The starting design is a 94-residue helical minibinder that has no reliably predicted way of sitting on its target, a putative pre-16S rRNA nuclease from the Microgenomates group. Every structure and binding outcome described here is computed, not measured.

Target sequence: MKVLGIDYGRAKVGLAIGVGSFAEPYDVIRYTDTNSLIEKIGEIVKVEKVEKIVIGLSENEIGEATKKFAEALHSSLSPLPFEFFDETLTSQDAQKLSREAGMSRKKARGMEDAFAASIMLQNYLDSN

Starting design: SKYFRVLVRVLKSVYKEVVEEFEKREEVDLDDVLKEGARLVEEFLKENPVSELLGDPNVDEDEKDYVRYLANLYVLGRLEFWYKKLMEKRRKAQ

Modelled complex:
Amino acid sequence: MKVLGIDYGRAKVGLAIGVGSFAEPYDVIRYTDTNSLIEKIGEIVKVEKVEKIVIGLSENEIGEATKKFAEALHSSLSPLPFEFFDETLTSQDAQKLSREAGMSRKKARGMEDAFAASIMLQNYLDSN
Amino acid sequence: SKYFRVLVRVLKSVYKEVVEEFEKREEVDLDDVLKEGARLVEEFLKENPVSELLGDPNVDEDEKDYVRYLANLYVLGRLEFWYKKLMEKRRKAQ
């Protein structure tokens, strides 16, 4: 089963693809409007032959926006199966400590959100 | 991504060792888990230079720092999730 993991953000989303038991970072999409984001994800679903979408859901302020986004995406891609995966607060502590331990001074090389999505998706695959 | 295979190797070296060390303790603090994970990531990368892991002898210091950052992000994110699941299990236990 090929699964698309989505880490939703207000200005960008991280994507990961899972095949079997392994999740891999796929891409980061920057967007300004939700309809164009949904169209891009729909093309990826078609090209990659995605069979299910898993969306990371946090209980922070972005979580409500994520639910609204997911409803619009699900409506657009029906009957593709959707599932939320709860990862409240997981990535903030890891990001802080990784900066302290990794000593990276360079701002984004553009893939951090894709790796966050892969962590979320891998945790999903390990739990199911 | 060319970095993913490297990160999987780092994870395989570090994750199980941290989990086995901490899962048997009566009290487990998240900061201790993450610091031990970070220590072992650093140890792995000292023993396995980024240039060798990527198969590229010309990797500059910025790219090495980025790989170190990603390795910690990947490994510590997985350990943090494990810790959350452990605490949920213990909260439900008597």
């Amino acid at each position: 089963m090929k699964v698309l993991g989505i880490d939703y953000g207000r200005a960008k989303v991280g994507l990961a693809i899972g095949v079997g038991s392994f999740a891999e970072p796929y891409d980061v999409i920057r967007y300004t409007d939700t309809n164009s984001l949904i169209e891009k994800i729909g093309e990826i679903v078609k090209v990659e032959k995605v069979e299910k979408i898993v969306i990371g859901l946090s209980e922070n302020e972005i979580g409500e926006a994520t639910k609204k986004f997911a409803e619009a995406l699900h409506s657009s891609l029906s009957p593709l199966p959707f599932e939320f995966f709860d990862e409240t607060l997981t990535s903030q502590d890891a990001q802080k400590l990784s900066r302290e331990a990794g000593m990276s001074r360079k701002k984004a090389r553009g893939m951090e959100d894709a790796f966050a999505a892969s962590i979320m998706l891998q945790n999903y695959l390990d739990s199911n | 991504s060319k970095y993913f295979r490297v990160l999987v190797r780092v994870l395989k070296s570090v994750y199980k060792e941290v989990v086995e060390e901490f899962e048997k303790r009566e009290e487990v603090d998240l900061d201790d888990v993450l610091k031990e994970g970070a220590r072992l990531v650093e140890e792995f990368l000292k023993e396995n230079p980024v240039s060798e892991l990527l198969g590229d002898p010309n990797v500059d210091e910025d790219e090495k720092d980025y790989v170190r950052y990603l390795a910690n992000l990947y490994v510590l994110g997985r350990l943090e999730f494990w810790y959350k699941k452990l605490m949920e299990k213990r909260r439900k236990a008597q």

Each mutant makes one swap in the parent sequence, meaning the best binder design so far.

## Mutant 1: Arg68→Ala

Problem: Is Arg68→Ala, in the binder's fourth helix, a neutral change as far as binding goes?

Solution: Yes, it is predicted to be about neutral. The binder finds no dependable position with either the long, positive arginine or the small alanine, so there are no contacts to compare. The parent keeps Arg68.

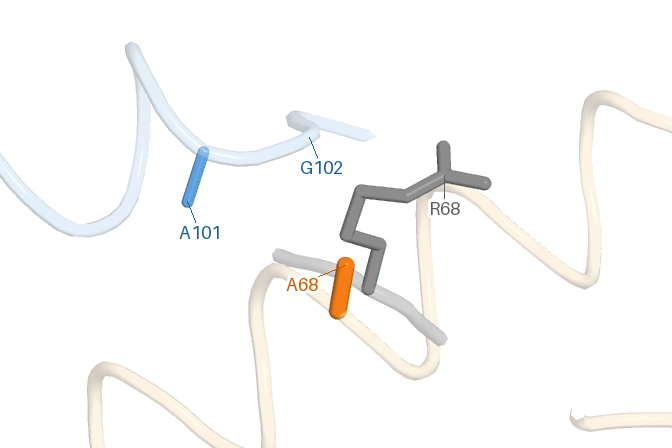
Arg68→Ala near target Ala101 and Gly102, with the old side chain in gray, the new one in orange and target residues in blue. Here and below, any dashes link polar atoms that lie close in one sampled model; the text follows the consensus of the predictions, so the two can differ.

## Mutant 2: Lys84→His

Problem: Would the Lys84→His mutant outcompete the parent sequence for the target?

Solution: Plausibly not; they look evenly matched in the predictions. Replacing this fourth-helix lysine with a shorter, mostly uncharged side chain leaves the binder's placement unresolved. Lys84 stays.

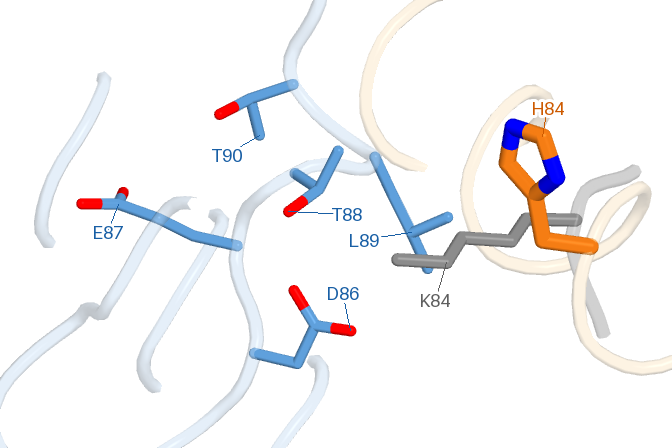
Lys84→His beside the target stretch from Asp86 to Thr90.

## Mutant 3: Glu80→Ile

Problem: Assuming the Glu80→Ile mutant were built, would it beat the parent at binding the target?

Solution: Most likely yes, and by a large predicted margin. The binder now takes a defined position, with Ile80 of its fourth helix resting against target Asp93 and Leu97. The branched hydrocarbon may help by offering the leucine a nonpolar partner, though this does not show that only isoleucine can serve. Ile80 is carried forward.

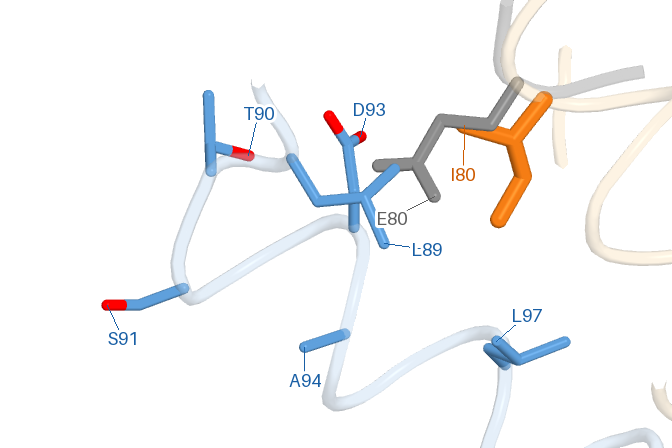
Glu80→Ile among target residues including Leu89, Asp93 and Leu97.

## Mutant 4: Tyr74→Ala

Problem: Would you expect Tyr74→Ala to destabilise the binder–target complex?

Solution: Yes, the complex is predicted to be less stable. Binder Tyr74, in the fourth helix, lies against target Phe115 and Ile119, whereas alanine makes no lasting contact. The binder shifts, and its Phe4 leaves target Met111 and Phe115 for Phe22. A methyl group is probably too small to cover the hydrophobic patch beneath the ring. Tyr74 stays.

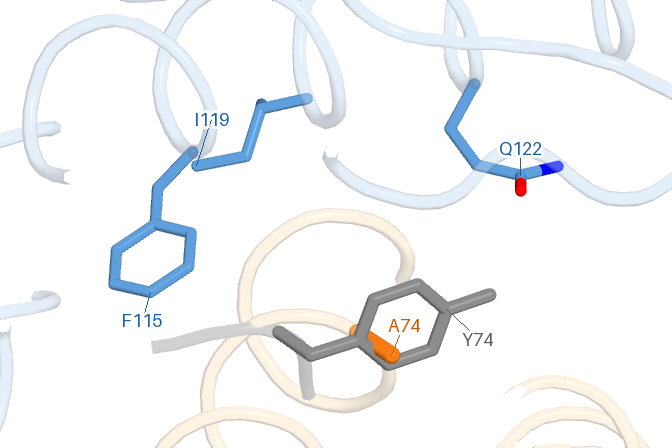
Tyr74→Ala with target Phe115, Ile119 and Gln122.

## Mutant 5: Leu7→Val

Problem: Would you expect Leu7→Val, in the first helix, to help this binder engage the target?

Solution: Yes, it is predicted to help. Both side chains touch target Phe115, but their neighbours rearrange. Binder Tyr3 takes over target Met111 from binder Phe4, which now meets target Glu24, while binder Arg5 loses its salt bridge to that glutamate. The shorter valine may let the helix sit more comfortably. Val7 joins the parent.

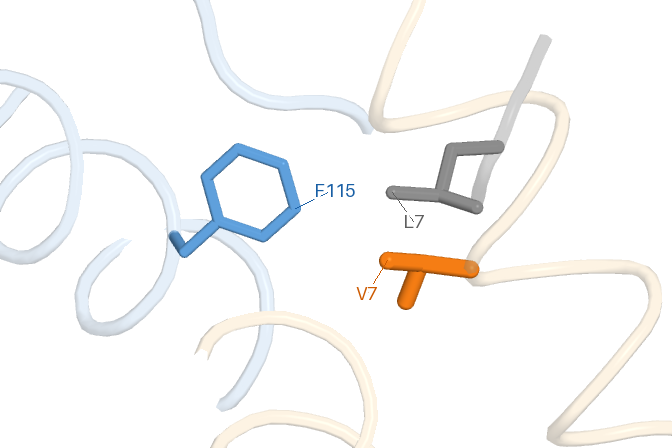
Leu7→Val next to target Phe115.

## Mutant 6: Phe81→Thr

Problem: How does Phe81→Thr alter the interaction between binder and target?

Solution: The predicted interaction is greatly diminished. Binder Phe81, in the fourth helix, presses against target Phe85 and Asn123. Threonine hydrogen-bonds to that asparagine but loses the aromatic partner, and the binder moves, taking its Phe4 off target Pro25 and Phe115. The new bond apparently cannot replace a broad ring. Phe81 is retained.

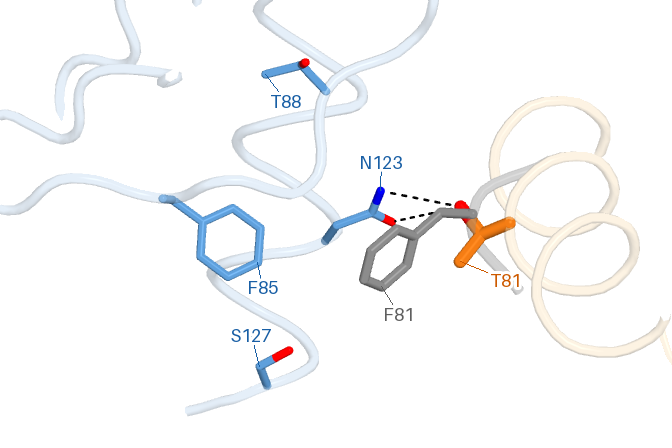
Phe81→Thr with target Phe85, Thr88, Asn123 and Ser127.

## Mutant 7: Tyr66→Phe

Problem: Is Tyr66→Phe neutral for binding?

Solution: No, it is predicted to be highly detrimental. Binder Tyr66, early in the fourth helix, nestles against target Ala108, Arg109 and Met111 and hydrogen-bonds to the methionine's backbone. Phenylalanine lacks only the hydroxyl, yet merely grazes target Lys107 and Met111. Tyrosine's extra reach or polarity seems to seat the ring against the target loop, and the parent keeps it.

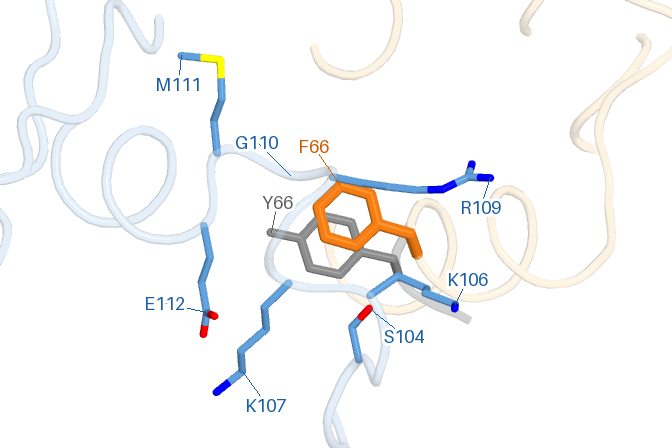
Tyr66→Phe near target residues including Lys107, Arg109 and Met111.

## Mutant 8: Tyr66→Leu

Problem: Would the Tyr66→Leu mutant outcompete the parent for the target?

Solution: No, it is predicted to lose by a wide margin. Leucine holds none of tyrosine's contacts. Farther off, binder Tyr3, Val7 and Tyr74 let go of target Met111, Phe115 and Ile119, respectively. Hydrophobicity alone appears insufficient at this position, and the swap is dropped.

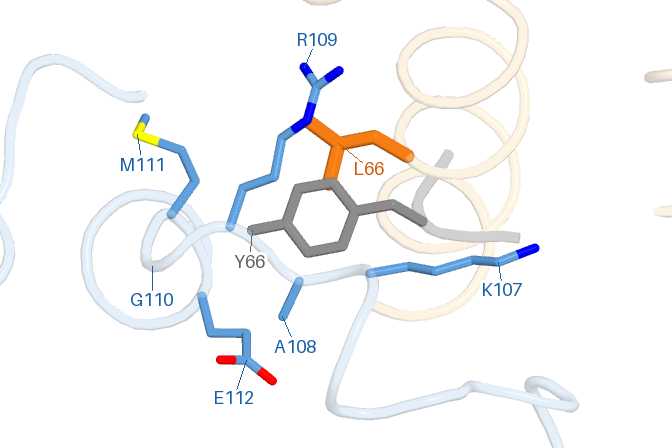
Tyr66→Leu beside the target stretch from Lys107 to Glu112.

## Mutant 9: Gly77→Ala

Problem: If the Gly77→Ala mutant were built, would it bind better than the parent?

Solution: Probably not; it is predicted to fall short. Binder Gly77, in the fourth helix, only brushes target Leu97, Ile119 and Asn123. Alanine makes fuller contact with the first two, but binder Val7 leaves target Phe115, and binder Tyr66 loses its bond to the target Met111 backbone. Although alanine generally favours helices, its methyl may act as a wedge here. Gly77 stays.

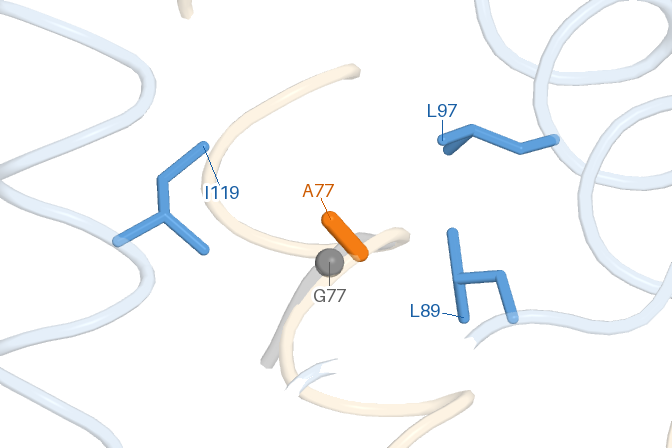
Gly77→Ala with target Leu89, Leu97 and Ile119.

## Mutant 10: Tyr74→Arg

Problem: Would you expect Tyr74→Arg to destabilise the complex?

Solution: Yes, the modelled complex is strongly destabilised. Arginine abandons tyrosine's contact with target Ile119, instead touching Gln122 and forming a salt bridge with Asp126. The binder repositions, and its Phe4 loses target Glu24 and Pro25. As with alanine, the likely cost is giving up the ring's hydrophobic contact. The parent is unchanged.

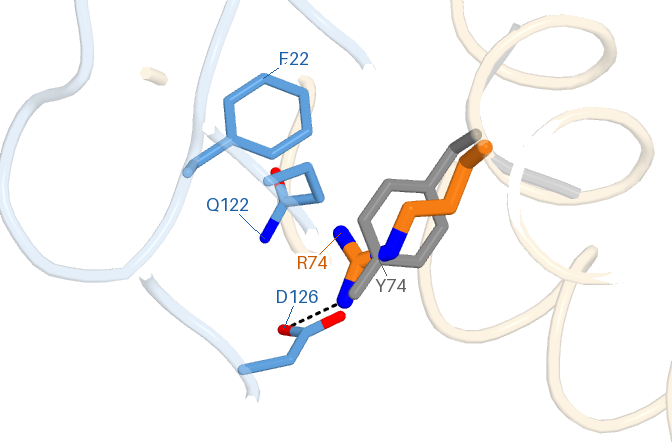
Tyr74→Arg with target Phe22, Gln122 and Asp126, the old binder superimposed on the new pose.

## Mutant 11: Ile80→Glu

Problem: Would you expect the reversal Ile80→Glu to help the binder engage the target?

Solution: No, predicted engagement seems unaffected. Glutamate trades target Asp93 and Leu97 for Leu89 and Thr90, and hydrogen-bonds to target Ser91 and the backbone of Thr90 and Ser91. These gains may offset the lost salt bridges from binder Asp31 and Lys84 to target Lys96 and Asp93, respectively. With Val7 present, isoleucine's earlier advantage is no longer apparent, but Ile80 stays.

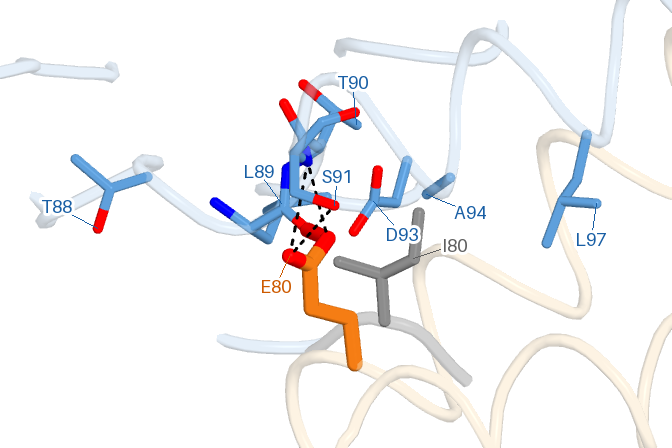
Ile80→Glu among target residues including Thr90, Ser91, Asp93 and Leu97.

## Mutant 12: Leu11→Phe

Problem: How does Leu11→Phe, in the first helix, affect the binder's interaction with the target?

Solution: The predicted interaction is enhanced. Neither side chain consistently touches the target, so the contacts do not explain the gain. Phe11 is carried forward.

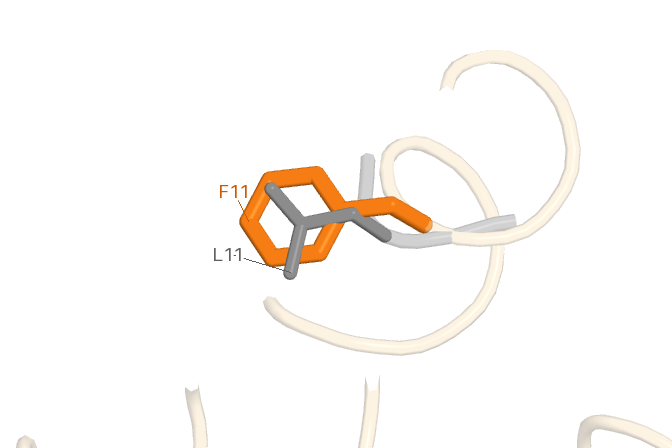
Leu11→Phe, with no target residue near enough to be drawn.

## Mutant 13: Val7→Leu

Problem: With Phe11 in the binder, is the reversal Val7→Leu a neutral change?

Solution: No, it is computed to be very detrimental. Leucine fails to keep valine's contact with target Phe115, and the binder shifts. Its Phe4 comes off target Pro25 and Phe115, and its Tyr66 loses the bond to the target Met111 backbone. This second comparison supports the idea that the smaller side chain seats the first helix better. Val7 remains.

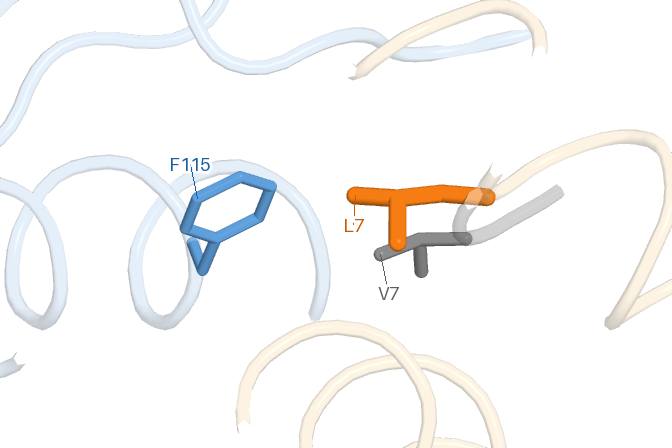
Val7→Leu next to target Phe115.

## Mutant 14: Leu70→Asp

Problem: Would the Leu70→Asp mutant outcompete the parent sequence?

Solution: No, the prediction is that it would lose. Binder Leu70, in the fourth helix, leans on target Glu112 and Phe115, and aspartate keeps only the latter. Binder Tyr66 also loses its hydrogen bonds to target Met111 and Glu112. A negative charge is probably unwelcome between a glutamate and an aromatic ring. Leu70 is kept.

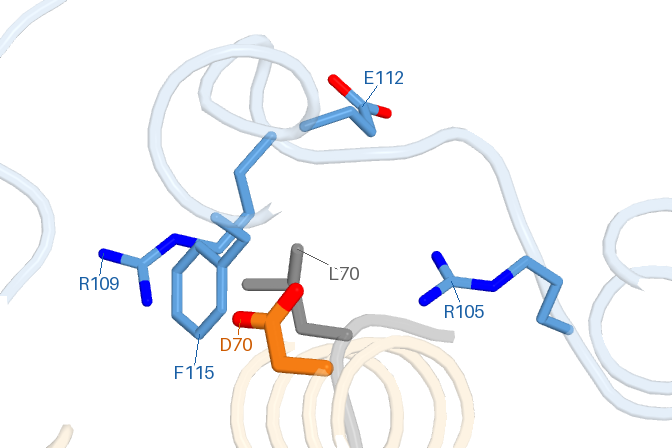
Leu70→Asp with target Arg105, Arg109, Glu112 and Phe115.

## Mutant 15: Leu34→His

Problem: Assuming the Leu34→His mutant were made, would it beat the parent at binding?

Solution: Most likely yes, according to the prediction. In the binder's second helix, leucine skims target Lys96 and Glu100, and histidine just as lightly meets Leu97 and Glu100. Elsewhere, binder Asp65 gains a salt bridge with target Lys107. The local contacts explain little, so the benefit may be indirect. His34 enters the parent.

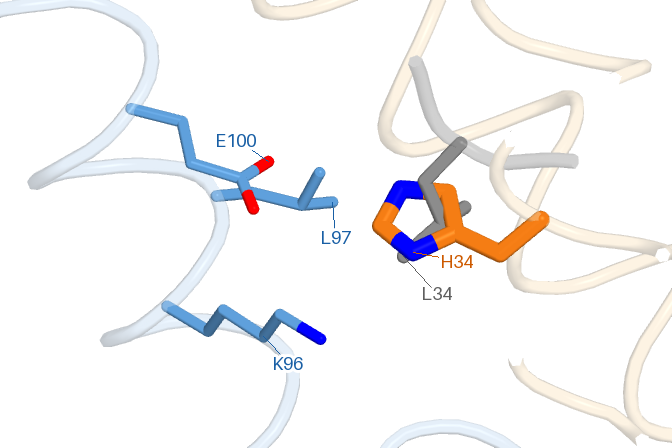
Leu34→His with target Lys96, Leu97 and Glu100.

## Mutant 16: Tyr66→Trp

Problem: Would you expect Tyr66→Trp to make the complex less stable?

Solution: No, predicted stability stays about the same. Tryptophan keeps contact with target Ala108, Arg109 and Glu112 and adds Gly110. Tyrosine's hydrogen bonds to target Met111 and Glu112 disappear, but binder Tyr69 now bonds to that glutamate. The broader ring and the substitute bond may together compensate. The parent retains Tyr66.

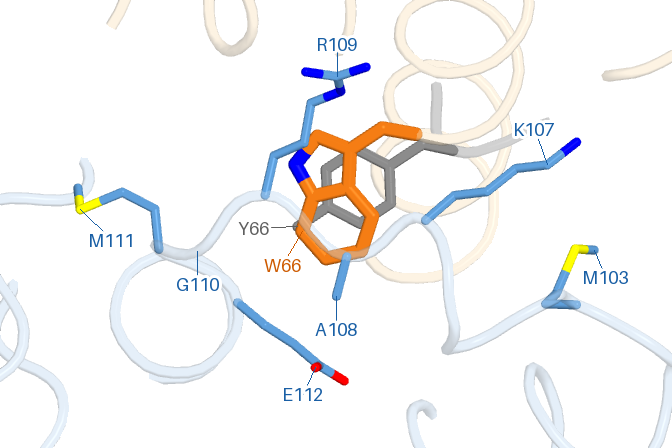
Tyr66→Trp with target Met103 and the stretch from Lys107 to Glu112.

## Mutant 17: Tyr3→Asp

Problem: Would you expect Tyr3→Asp, in the first helix, to help the binder engage?

Solution: No, it is expected to hinder engagement. Binder Tyr3 makes only glancing contact with target Arg109 and Phe115, and aspartate holds on to neither, despite the arginine's opposite charge. The ring may shelter the edge of the interface, but such light contacts leave the cause uncertain. Tyr3 stays.

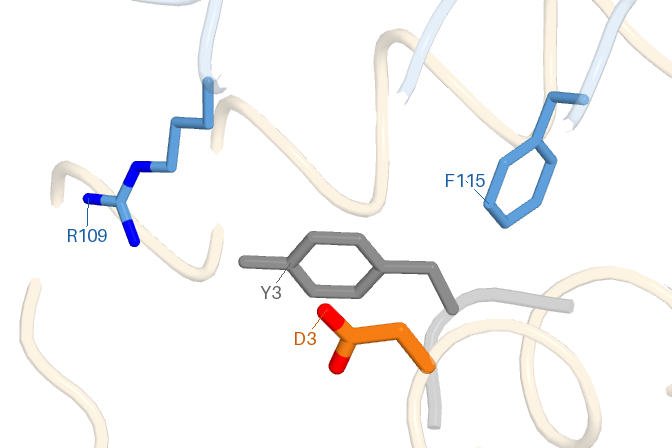
Tyr3→Asp near target Arg109 and Phe115.

## Mutant 18: Tyr66→Lys

Problem: How does Tyr66→Lys change the interaction with the target?

Solution: The modelled interaction is diminished. Lysine rests only on target Met111, giving up tyrosine's hydrogen bonds and its contacts with target Ala108, Arg109 and Glu112. A new salt bridge between binder Asp62 and target Lys107 does not make up the difference. A flexible, positive chain probably suits this basic loop less well than a large ring with a polar group. The swap is dropped.

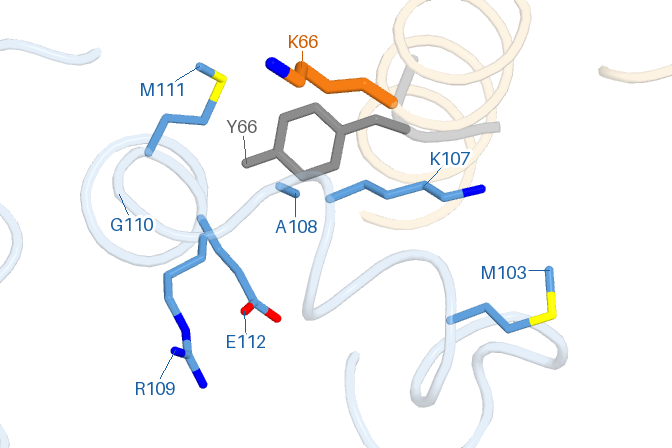
Tyr66→Lys with target Met103 and the stretch from Lys107 to Glu112.

## What the target wants

The best design is mutant 15, which combines Leu7→Val, Leu11→Phe, Leu34→His and Glu80→Ile. It is predicted to bind far better than the start, through a confidently modelled interface.

Final design: SKYFRVVVRVFKSVYKEVVEEFEKREEVDLDDVHKEGARLVEEFLKENPVSELLGDPNVDEDEKDYVRYLANLYVLGRLIFWYKKLMEKRRKAQ

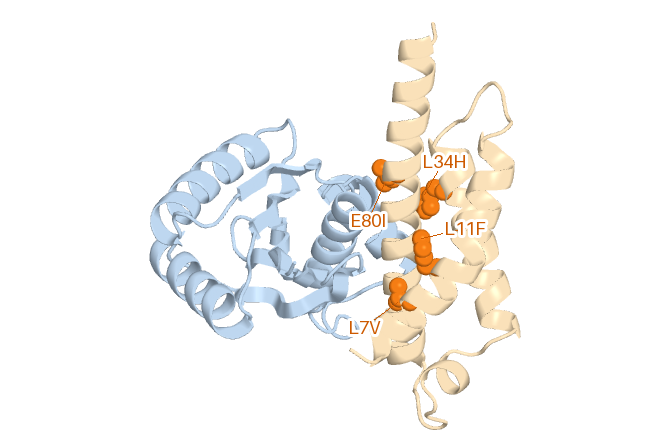
The whole final complex, with the target in pale blue, the binder in pale orange and side chains that differ from the start as orange spheres.

The predictions favour a binder whose fourth helix presents an aromatic and hydrophobic face. Binder Leu70 covers target Phe115, binder Tyr74 covers target Ile119, and binder Phe81 meets target Phe85 and Asn123, while glycine is preferred to alanine at binder position 77. Against the target loop around Ala108 and Arg109, binder position 66 does best with a large aromatic bearing a polar group, either tyrosine or tryptophan. Position 80 depends on context: isoleucine, which ends up against target Thr88, first brings a large gain, but glutamate later matches it.

In the first helix, binder Phe4 and Val7 share target Phe115, and valine is favoured over leucine at position 7. Binder Tyr3, Phe11 and His34 are also favoured, despite little or no direct contact.

Other modelled contacts go untested in this pose. Binder Tyr69, Leu73 and Leu76 gather around target Leu97, and binder Asp65, Arg78 and Lys84 form salt bridges with target Lys107, Asp126 and Asp86, respectively.

The predictions argue against phenylalanine, leucine or lysine at binder position 66, aspartate at 3 or 70, and small or charged replacements for the rings on the hydrophobic face. At positions 74 and 81, they favour keeping the aromatic contact even when a swap offers a new salt bridge or hydrogen bond.